# Residue replacements in a nanobody against GroES

The target was the co-chaperonin GroES.

Target sequence: MALNIKPLADRVLIEPQPAETKTASGLFIPDTAKEKPQKGTVVAVGNGTKDHNMTVQVGDTVLYGKYAGTELKLEGKDYLIMREDDILAIV

Starting nanobody, numbered sequentially like the target: QVQLQESGGGLVQAGGSLRLSCAASGSISSRPFMTWYRQAPGKQREWVATMNSRGATVYASSVEGRFTLSRDNAKNTVYLQMNSLKPEDTAVYYCNLRQNRQDYWGQGTQVTVSS

Folding the sequences together gives this model.
Amino acid sequence: MALNIKPLADRVLIEPQPAETKTASGLFIPDTAKEKPQKGTVVAVGNGTKDHNMTVQVGDTVLYGKYAGTELKLEGKDYLIMREDDILAIV
Amino acid sequence: QVQLQESGGGLVQAGGSLRLSCAASGSISSRPFMTWYRQAPGKQREWVATMNSRGATVYASSVEGRFTLSRDNAKNTVYLQMNSLKPEDTAVYYCNLRQNRQDYWGQGTQVTVSS
């Protein structure tokens, strides 16, 4: 579903892949394992700036750091908005 | 236009090392993503490692700790140092450069790891 929102400048809107932190035994997982990159899908891309042509496209699967971006809730769903420079990889 | 040339592939025994190179020429932007993928016969192409526009590196879990990306800015070349190679690493390795929403690909270089 295409969202009716356009990130400004070099911003990118990402739909995070759901994260689940549980074990088969039900043991608590310490937060120290959160150094792994997070994965998500690009759902909207800004127009860039004169000094920054955008590289990602809608539909790309990307990796980003756990603390990248700002959470945004739209129509009951969670998204992240971040600068393209915070994206680590297009996979 | 951008051209990519991979090199450094070959035949190596398990436990050995190879260093792949991806030399880029042409109009390279200041913000490219440079990525290695690999594809074994009959399998889907697999993401291996990326150096993003800021030079940060990230690796697939199957290669983390064994493979290292680096670059030589003077030569516009990215290297993939592959250590502790396993037969499972056997594949054609492709270099990709992504800039301005366009993908550029090399022809690939074969890596064969014998047991």

All structures and binding outcomes here are computed predictions, with no affinity measurements behind them.

## Round 1: N52→W + R101→V

In the starting nanobody, the first reference, N52 of CDR2 hydrogen-bonded to the backbone of target I87 and lay against L88. R101 of CDR3 touched target M54, T55 and Q57, with hydrogen bonds to V56 and Q57.

Predicted binding was far weaker, and no reliable complex emerged. Tryptophan may have been too bulky for the space around N52, although the two replacements could not be separated.

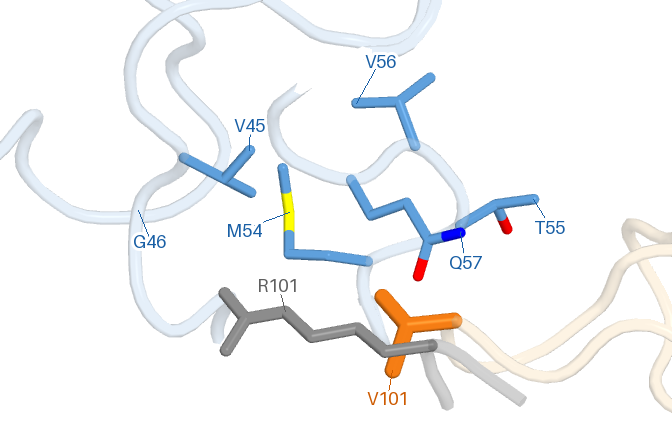
R101→V near target M54, T55, V56 and Q57, with the old side chain gray, the new one orange and target residues blue. These views use one predicted model apiece and draw its polar contacts as dashes; the discussion ignores those that don't recur across predictions.

## Round 2: S53→N + R98→V

Nanobody S53 (CDR2) only grazed target D85. R98 (CDR3) formed a salt bridge with target D60, hydrogen-bonded to the T55 backbone and rested against T55 and I90.

The pair was predicted to diminish binding sharply, leaving the binding position unresolved. Valine lacks the charge and reach needed to pair with target D60, which made R98→V the likelier cause.

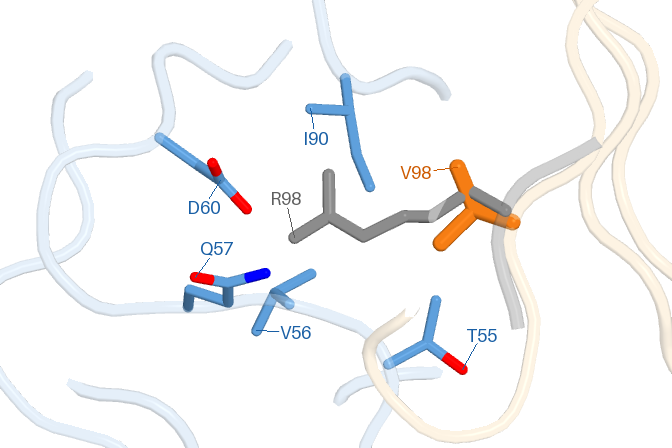
R98→V, laid onto the earlier design's pose, near target T55, D60 and I90.

## Round 3: M34→L + D103→N

Neither M34 in CDR1 nor D103 in CDR3 made lasting contact with the target.

This combination was predicted to be advantageous and became the reference. Both new residues also stayed clear of the target, while nanobody N52 gained a hydrogen bond to the backbone of target D85. Altered loop support or the removal of a negative charge may have contributed, but the contacts did not establish a cause.

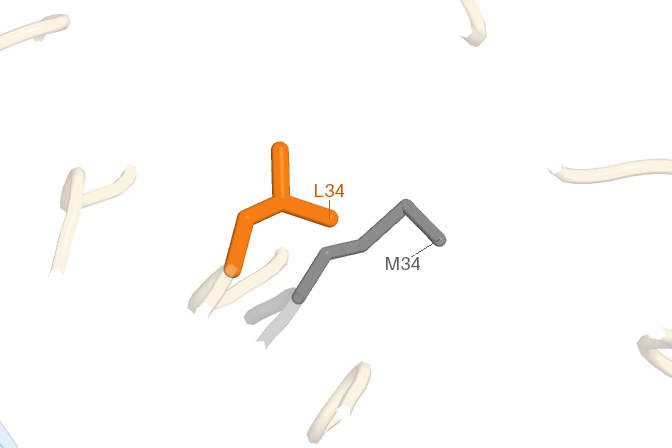
M34→L, with no target residue close enough to be drawn.

## Round 4: N52→R + R98→N

Nanobody N52 now hydrogen-bonded to the backbones of target D85 and I87 and touched L88. R98 linked target T55, D60 and I90.

These replacements were expected to hurt severely, and the nanobody could not be placed with confidence. An arginine at 52 evidently did not make up for its removal at 98. It may have crowded the target backbone, while the neutral N98 could not form the salt bridge.

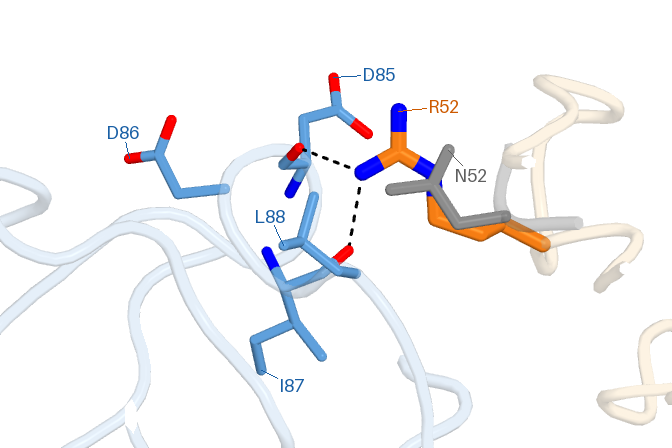
N52→R near target D85, D86, I87 and L88.

## Round 5: N52→M + R54→I

Both positions lay in CDR2. N52 bonded to the target backbone at D85 and I87. R54 touched target D85 and formed a salt bridge with D86, though it also sat near the like-charged R83.

Predicted binding fell far below that of the reference, with no dependable structure of the complex. Two hydrophobic side chains probably suited this charged patch poorly, since neither could supply the former polar interactions.

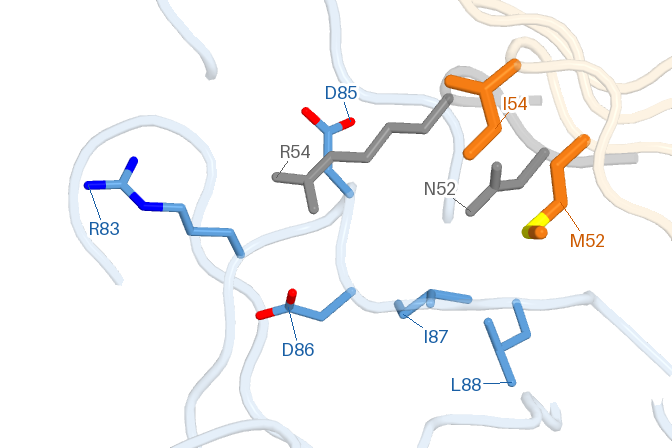
N52→M + R54→I near target R83, D85, D86, I87 and L88.

## Round 6: T50→S + R98→F

Nanobody T50 (CDR2) rested on target A89, and R98 contacted target T55, D60 and I90.

The changes were predicted to be highly damaging and yielded no trustworthy binding geometry. Serine removed only a methyl group, so suspicion fell on phenylalanine, which might cover target I90 but offers D60 no countercharge.

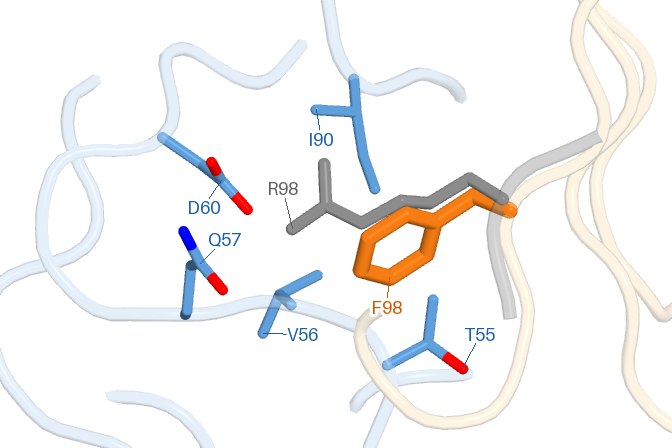
R98→F, laid onto the earlier design's pose, near target T55, D60 and I90.

## Round 7: R98→N + Q99→R

In CDR3, R98 held the salt bridge to target D60, whereas its neighbor Q99 only brushed target T55.

Moving the arginine along by one position was expected to hurt greatly, and the complex remained undefined. Adjacent side chains often point in different directions, so the result suggested that the placement of the charge mattered more than its presence in the loop.

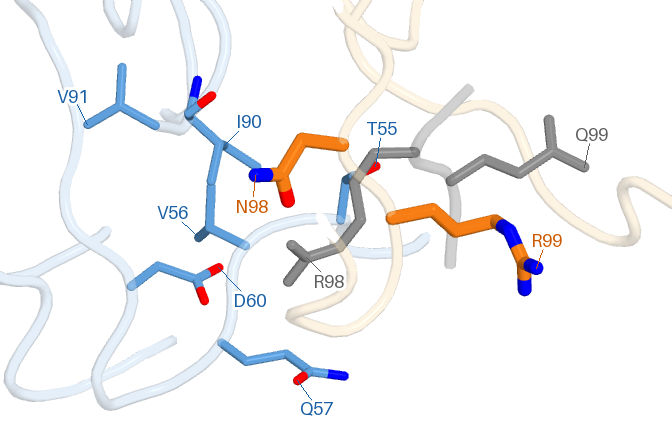
R98→N + Q99→R near target T55, Q57, D60 and I90.

## Round 8: P32→Y + R101→G

Nanobody P32 (CDR1) had no persistent target contact. In the reference, R101 lay against target T55 and Q57.

The pair was predicted to boost binding and was carried forward as the new reference. Y32 made no regular contact, and G101 hydrogen-bonded through its backbone to target Q57. Nanobody R98 gained a hydrogen bond to that same residue, while R31 gained packing and R54 a salt bridge at target D85. Nanobody N52 lost its bonds to target D85 and I87, and W47 no longer touched target A89. Replacing proline and introducing glycine may have let the loops settle differently, but neither change could be credited alone.

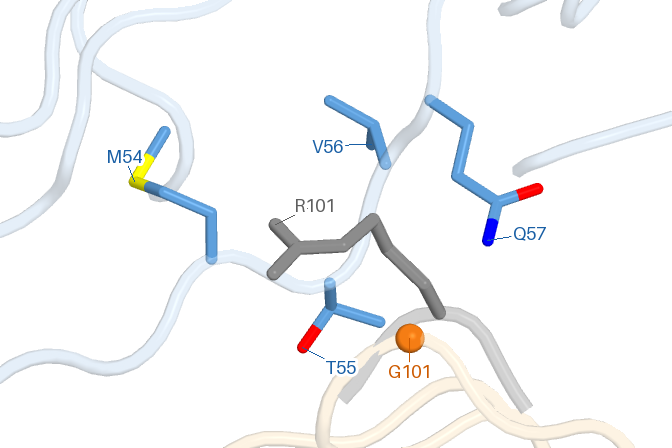
R101→G near target M54, T55, V56 and Q57.

## Round 9: F33→M + R98→N

F33 of CDR1 covered target T55 and the stretch from I87 to I90. Nanobody R98 now engaged target Q57 as well as T55, D60 and I90.

Much weaker binding was predicted, without a credible bound arrangement. Flexible methionine may have replaced the flat ring poorly, but R98→N had already featured in two similar losses and could have sufficed.

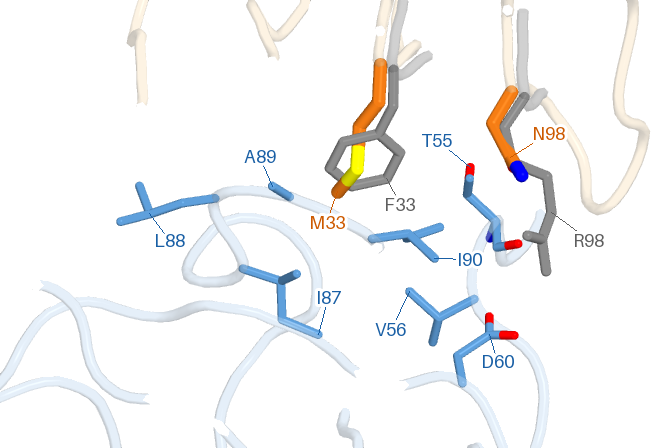
F33→M + R98→N near target T55, D60 and I87 through I90.

## Round 10: R98→L + N100→Q

Nanobody R98 contacted target T55, Q57, D60 and I90. N100, also in CDR3, hydrogen-bonded through its backbone to target T55.

This pairing was predicted to diminish binding heavily, and no convincing complex formed in the model. Glutamine could in principle have kept a backbone bond. Leucine mimics only the hydrocarbon part of arginine, again implicating the missing charged tip.

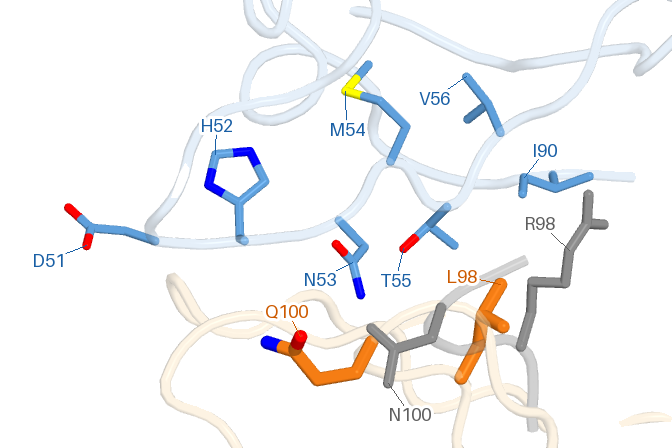
R98→L + N100→Q near target N53, M54, T55 and I90.

## Round 11: N100→K + Q102→R

In CDR3, N100 made its backbone bond to target T55, and Q102 had no stable contact.

The replacements were predicted to be tolerated, with little net change, so the reference was kept. K100 merely skimmed target N53, M54 and T55, R102 found no partner, and nanobody R54 lost its salt bridge to target D85. Extra positive charge apparently offered little without an acidic residue to meet it.

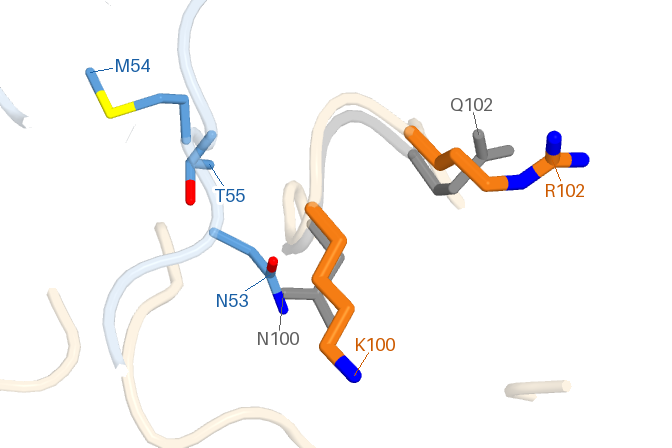
N100→K + Q102→R near target N53, M54 and T55.

## Round 12: F33→W + T50→S

Nanobody F33 spanned target T55 and I87 through I90, while T50 touched target A89.

Predicted binding was essentially unchanged, and the reference stood. W33 kept the old contacts except target L88, reached E84 and hydrogen-bonded to the I87 backbone. S50 still touched target A89. Gains elsewhere included a bond from nanobody N52 to target I87, while losses included the bond from R98 to target Q57.

A larger aromatic ring thus seemed to fit, with gains and losses roughly balancing. The tolerance of serine also pointed to R98→F as the problem in round 6.

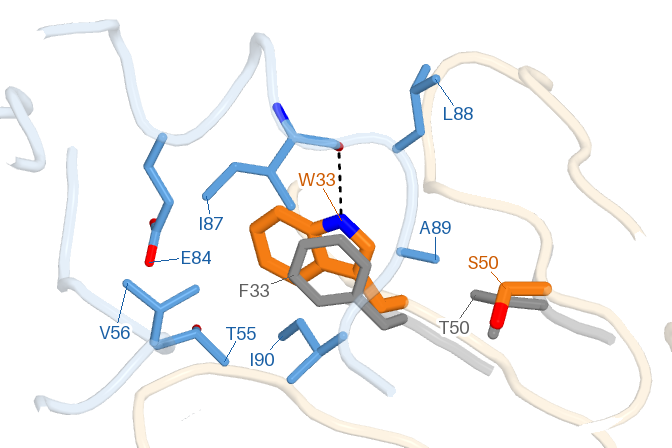
F33→W + T50→S near target T55, E84 and I87 through I90.

## Round 13: T50→V + R98→W

Nanobody T50 sat against target A89, and R98 tied together target T55, Q57, D60 and I90.

The pair was expected to hurt badly and gave no well-defined complex. Valine preserved the shape of threonine, though not its hydroxyl. The likelier cause was tryptophan, which, like every other substitute for R98, could not form a salt bridge.

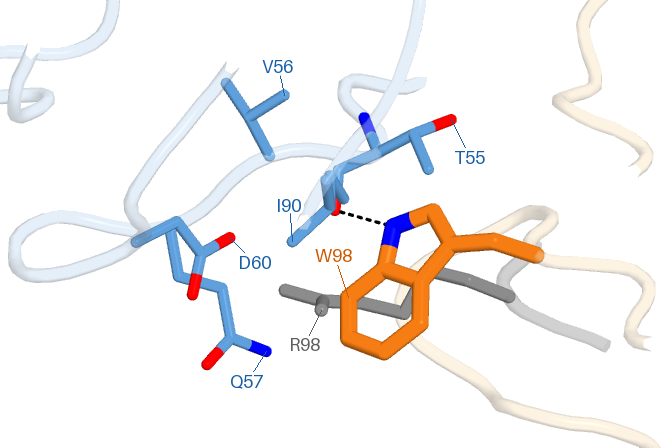
R98→W near target T55, Q57, D60 and I90.

## Round 14: F33→L + G101→E

Nanobody F33 covered target T55 and I87 through I90, and the G101 backbone bonded to target Q57.

Predicted binding was much weaker. L33 retained only target T55 and I90. E101 lay against target M54 and bonded to it backbone to backbone, while the bonds from nanobody R98 to target Q57 and from N100 to target T55 disappeared. Reduced hydrophobic coverage and a shifted CDR3 may both have contributed.

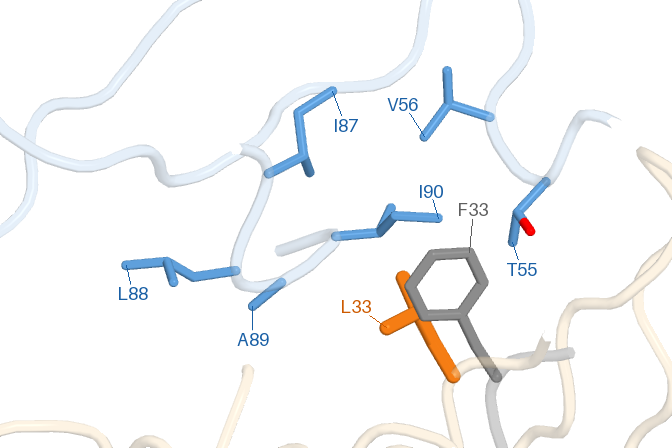
F33→L near target T55 and I87 through I90.

## Round 15: F33→S + Q99→L

The ring of nanobody F33 lay across target T55 and I87 through I90, whereas Q99 scarcely reached T55.

These changes were predicted to be strongly damaging. S33 only grazed target T55 and I90, and L99 had no consistent contact. Nanobody R31 and R98 lost their hydrogen bonds to the backbones of target D51 and T55, respectively. Small, polar serine probably left the hydrophobic patch uncovered and loosened neighboring interactions.

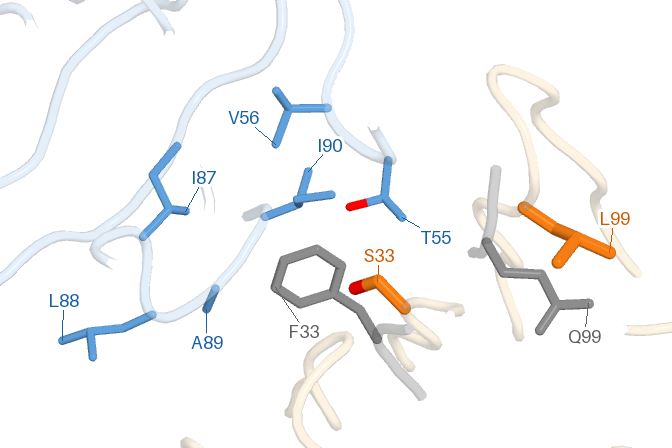
F33→S + Q99→L near target T55 and I87 through I90.

## Round 16: F33→V + T50→V

Nanobody F33 and T50 both touched target A89, with F33 extending to T55, I87, L88 and I90.

The two valines were predicted to diminish binding greatly, and the orientation of the nanobody was uncertain. V33 was probably too short to replace the ring, although a cost from V50 could not be excluded.

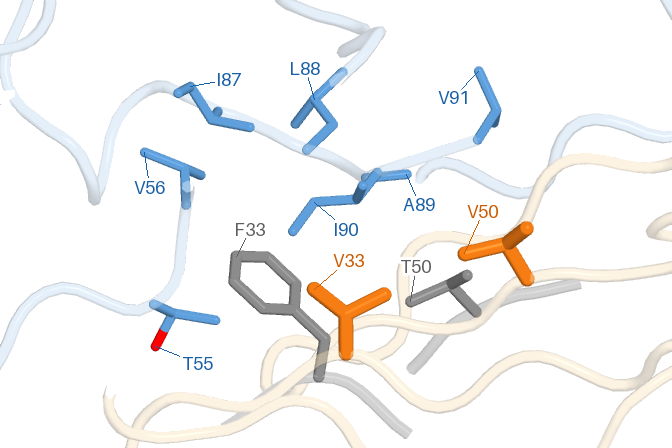
F33→V + T50→V near target T55 and I87 through V91.

## Round 17: T35→V + N52→Y

Nanobody T35 (CDR1) made only glancing contact with target I90. N52 now hydrogen-bonded to the backbone of target L88.

Far weaker binding was predicted, with no reliable placement on the target. Tyrosine, like tryptophan, arginine and methionine before it, may have been too large so near the target backbone. None of these was tested alone, however.

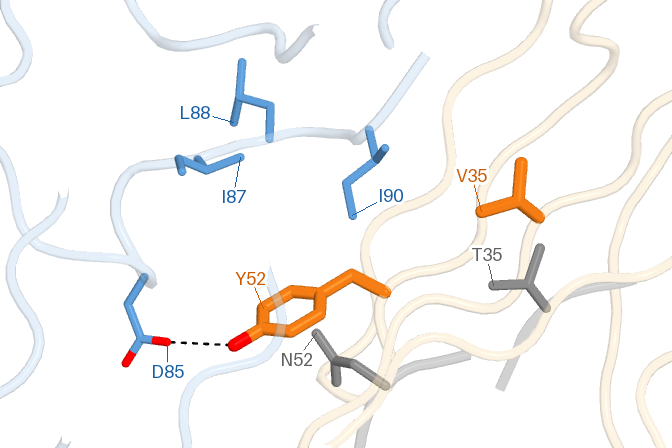
T35→V + N52→Y near target D85, I87, L88 and I90.

## Round 18: R31→T + F33→L

R31 of CDR1 formed a salt bridge with target D85, touched H52 and hydrogen-bonded to the D51 backbone. Nanobody F33 covered target T55 and I87 through I90.

The combination was expected to hurt substantially. T31 kept only target H52, and L33 reached target T55, A89 and I90 but missed I87 and L88. The lost salt bridge probably added to the poorer coverage, but because F33→L also appeared in round 14, the cost of R31→T remained uncertain.

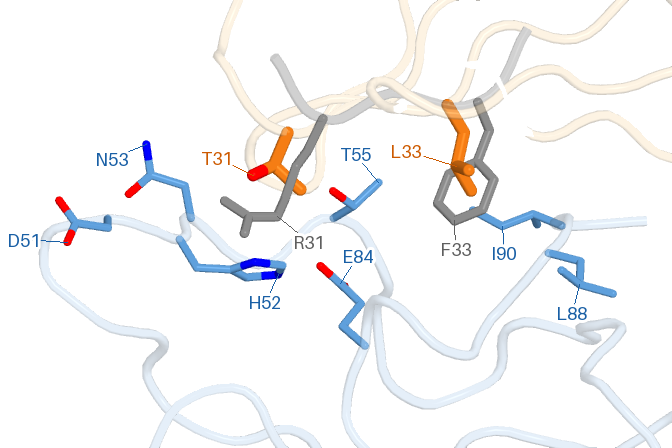
R31→T + F33→L near target D51, H52, T55, L88 and I90.

## The best design and what GroES favors

The best design came from round 8 and carried P32→Y + M34→L + R101→G + D103→N. Its predicted binding was far stronger than that of the starting nanobody, and its interface was modelled with moderate confidence.

Final sequence: QVQLQESGGGLVQAGGSLRLSCAASGSISSRYFLTWYRQAPGKQREWVATMNSRGATVYASSVEGRFTLSRDNAKNTVYLQMNSLKPEDTAVYYCNLRQNGQNYWGQGTQVTVSS

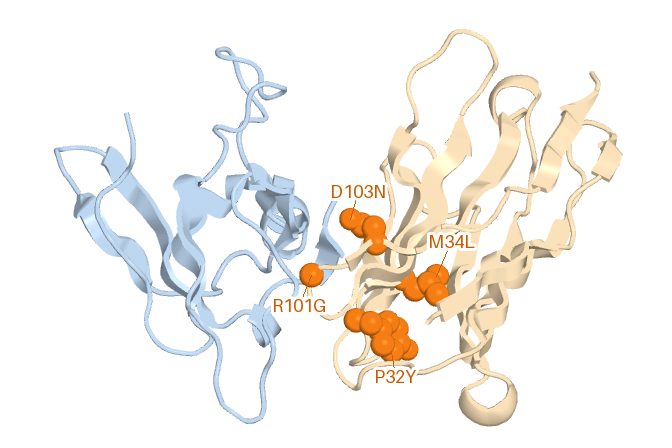
The whole final complex, with the target pale blue, the nanobody pale orange and side chains that differ from the start as orange spheres.

The predictions favored a hydrophobic center flanked by charge pairs. Nanobody position 33 called for a large aromatic side chain, phenylalanine or tryptophan, over target T55 and I87 through I90. Nanobody W47 and V58 extended this packing to target L63, L88 and V91, and threonine or serine at 50 fitted against target A89. Arginine at 98 was favored opposite target D60, and nanobody R31 and R54 paired with target D85. The compact, polar N52 suited the target backbone around L88, while nanobody N100 and G101 reached target T55 and Q57 through their own backbones.

Because replacements always came in pairs, these preferences are inferences. The predictions argued against removing R98, enlarging N52 or putting a smaller, nonaromatic residue at 33, and showed no benefit from unpaired positive charge. They favored preserving these anchors while varying nearby loop positions.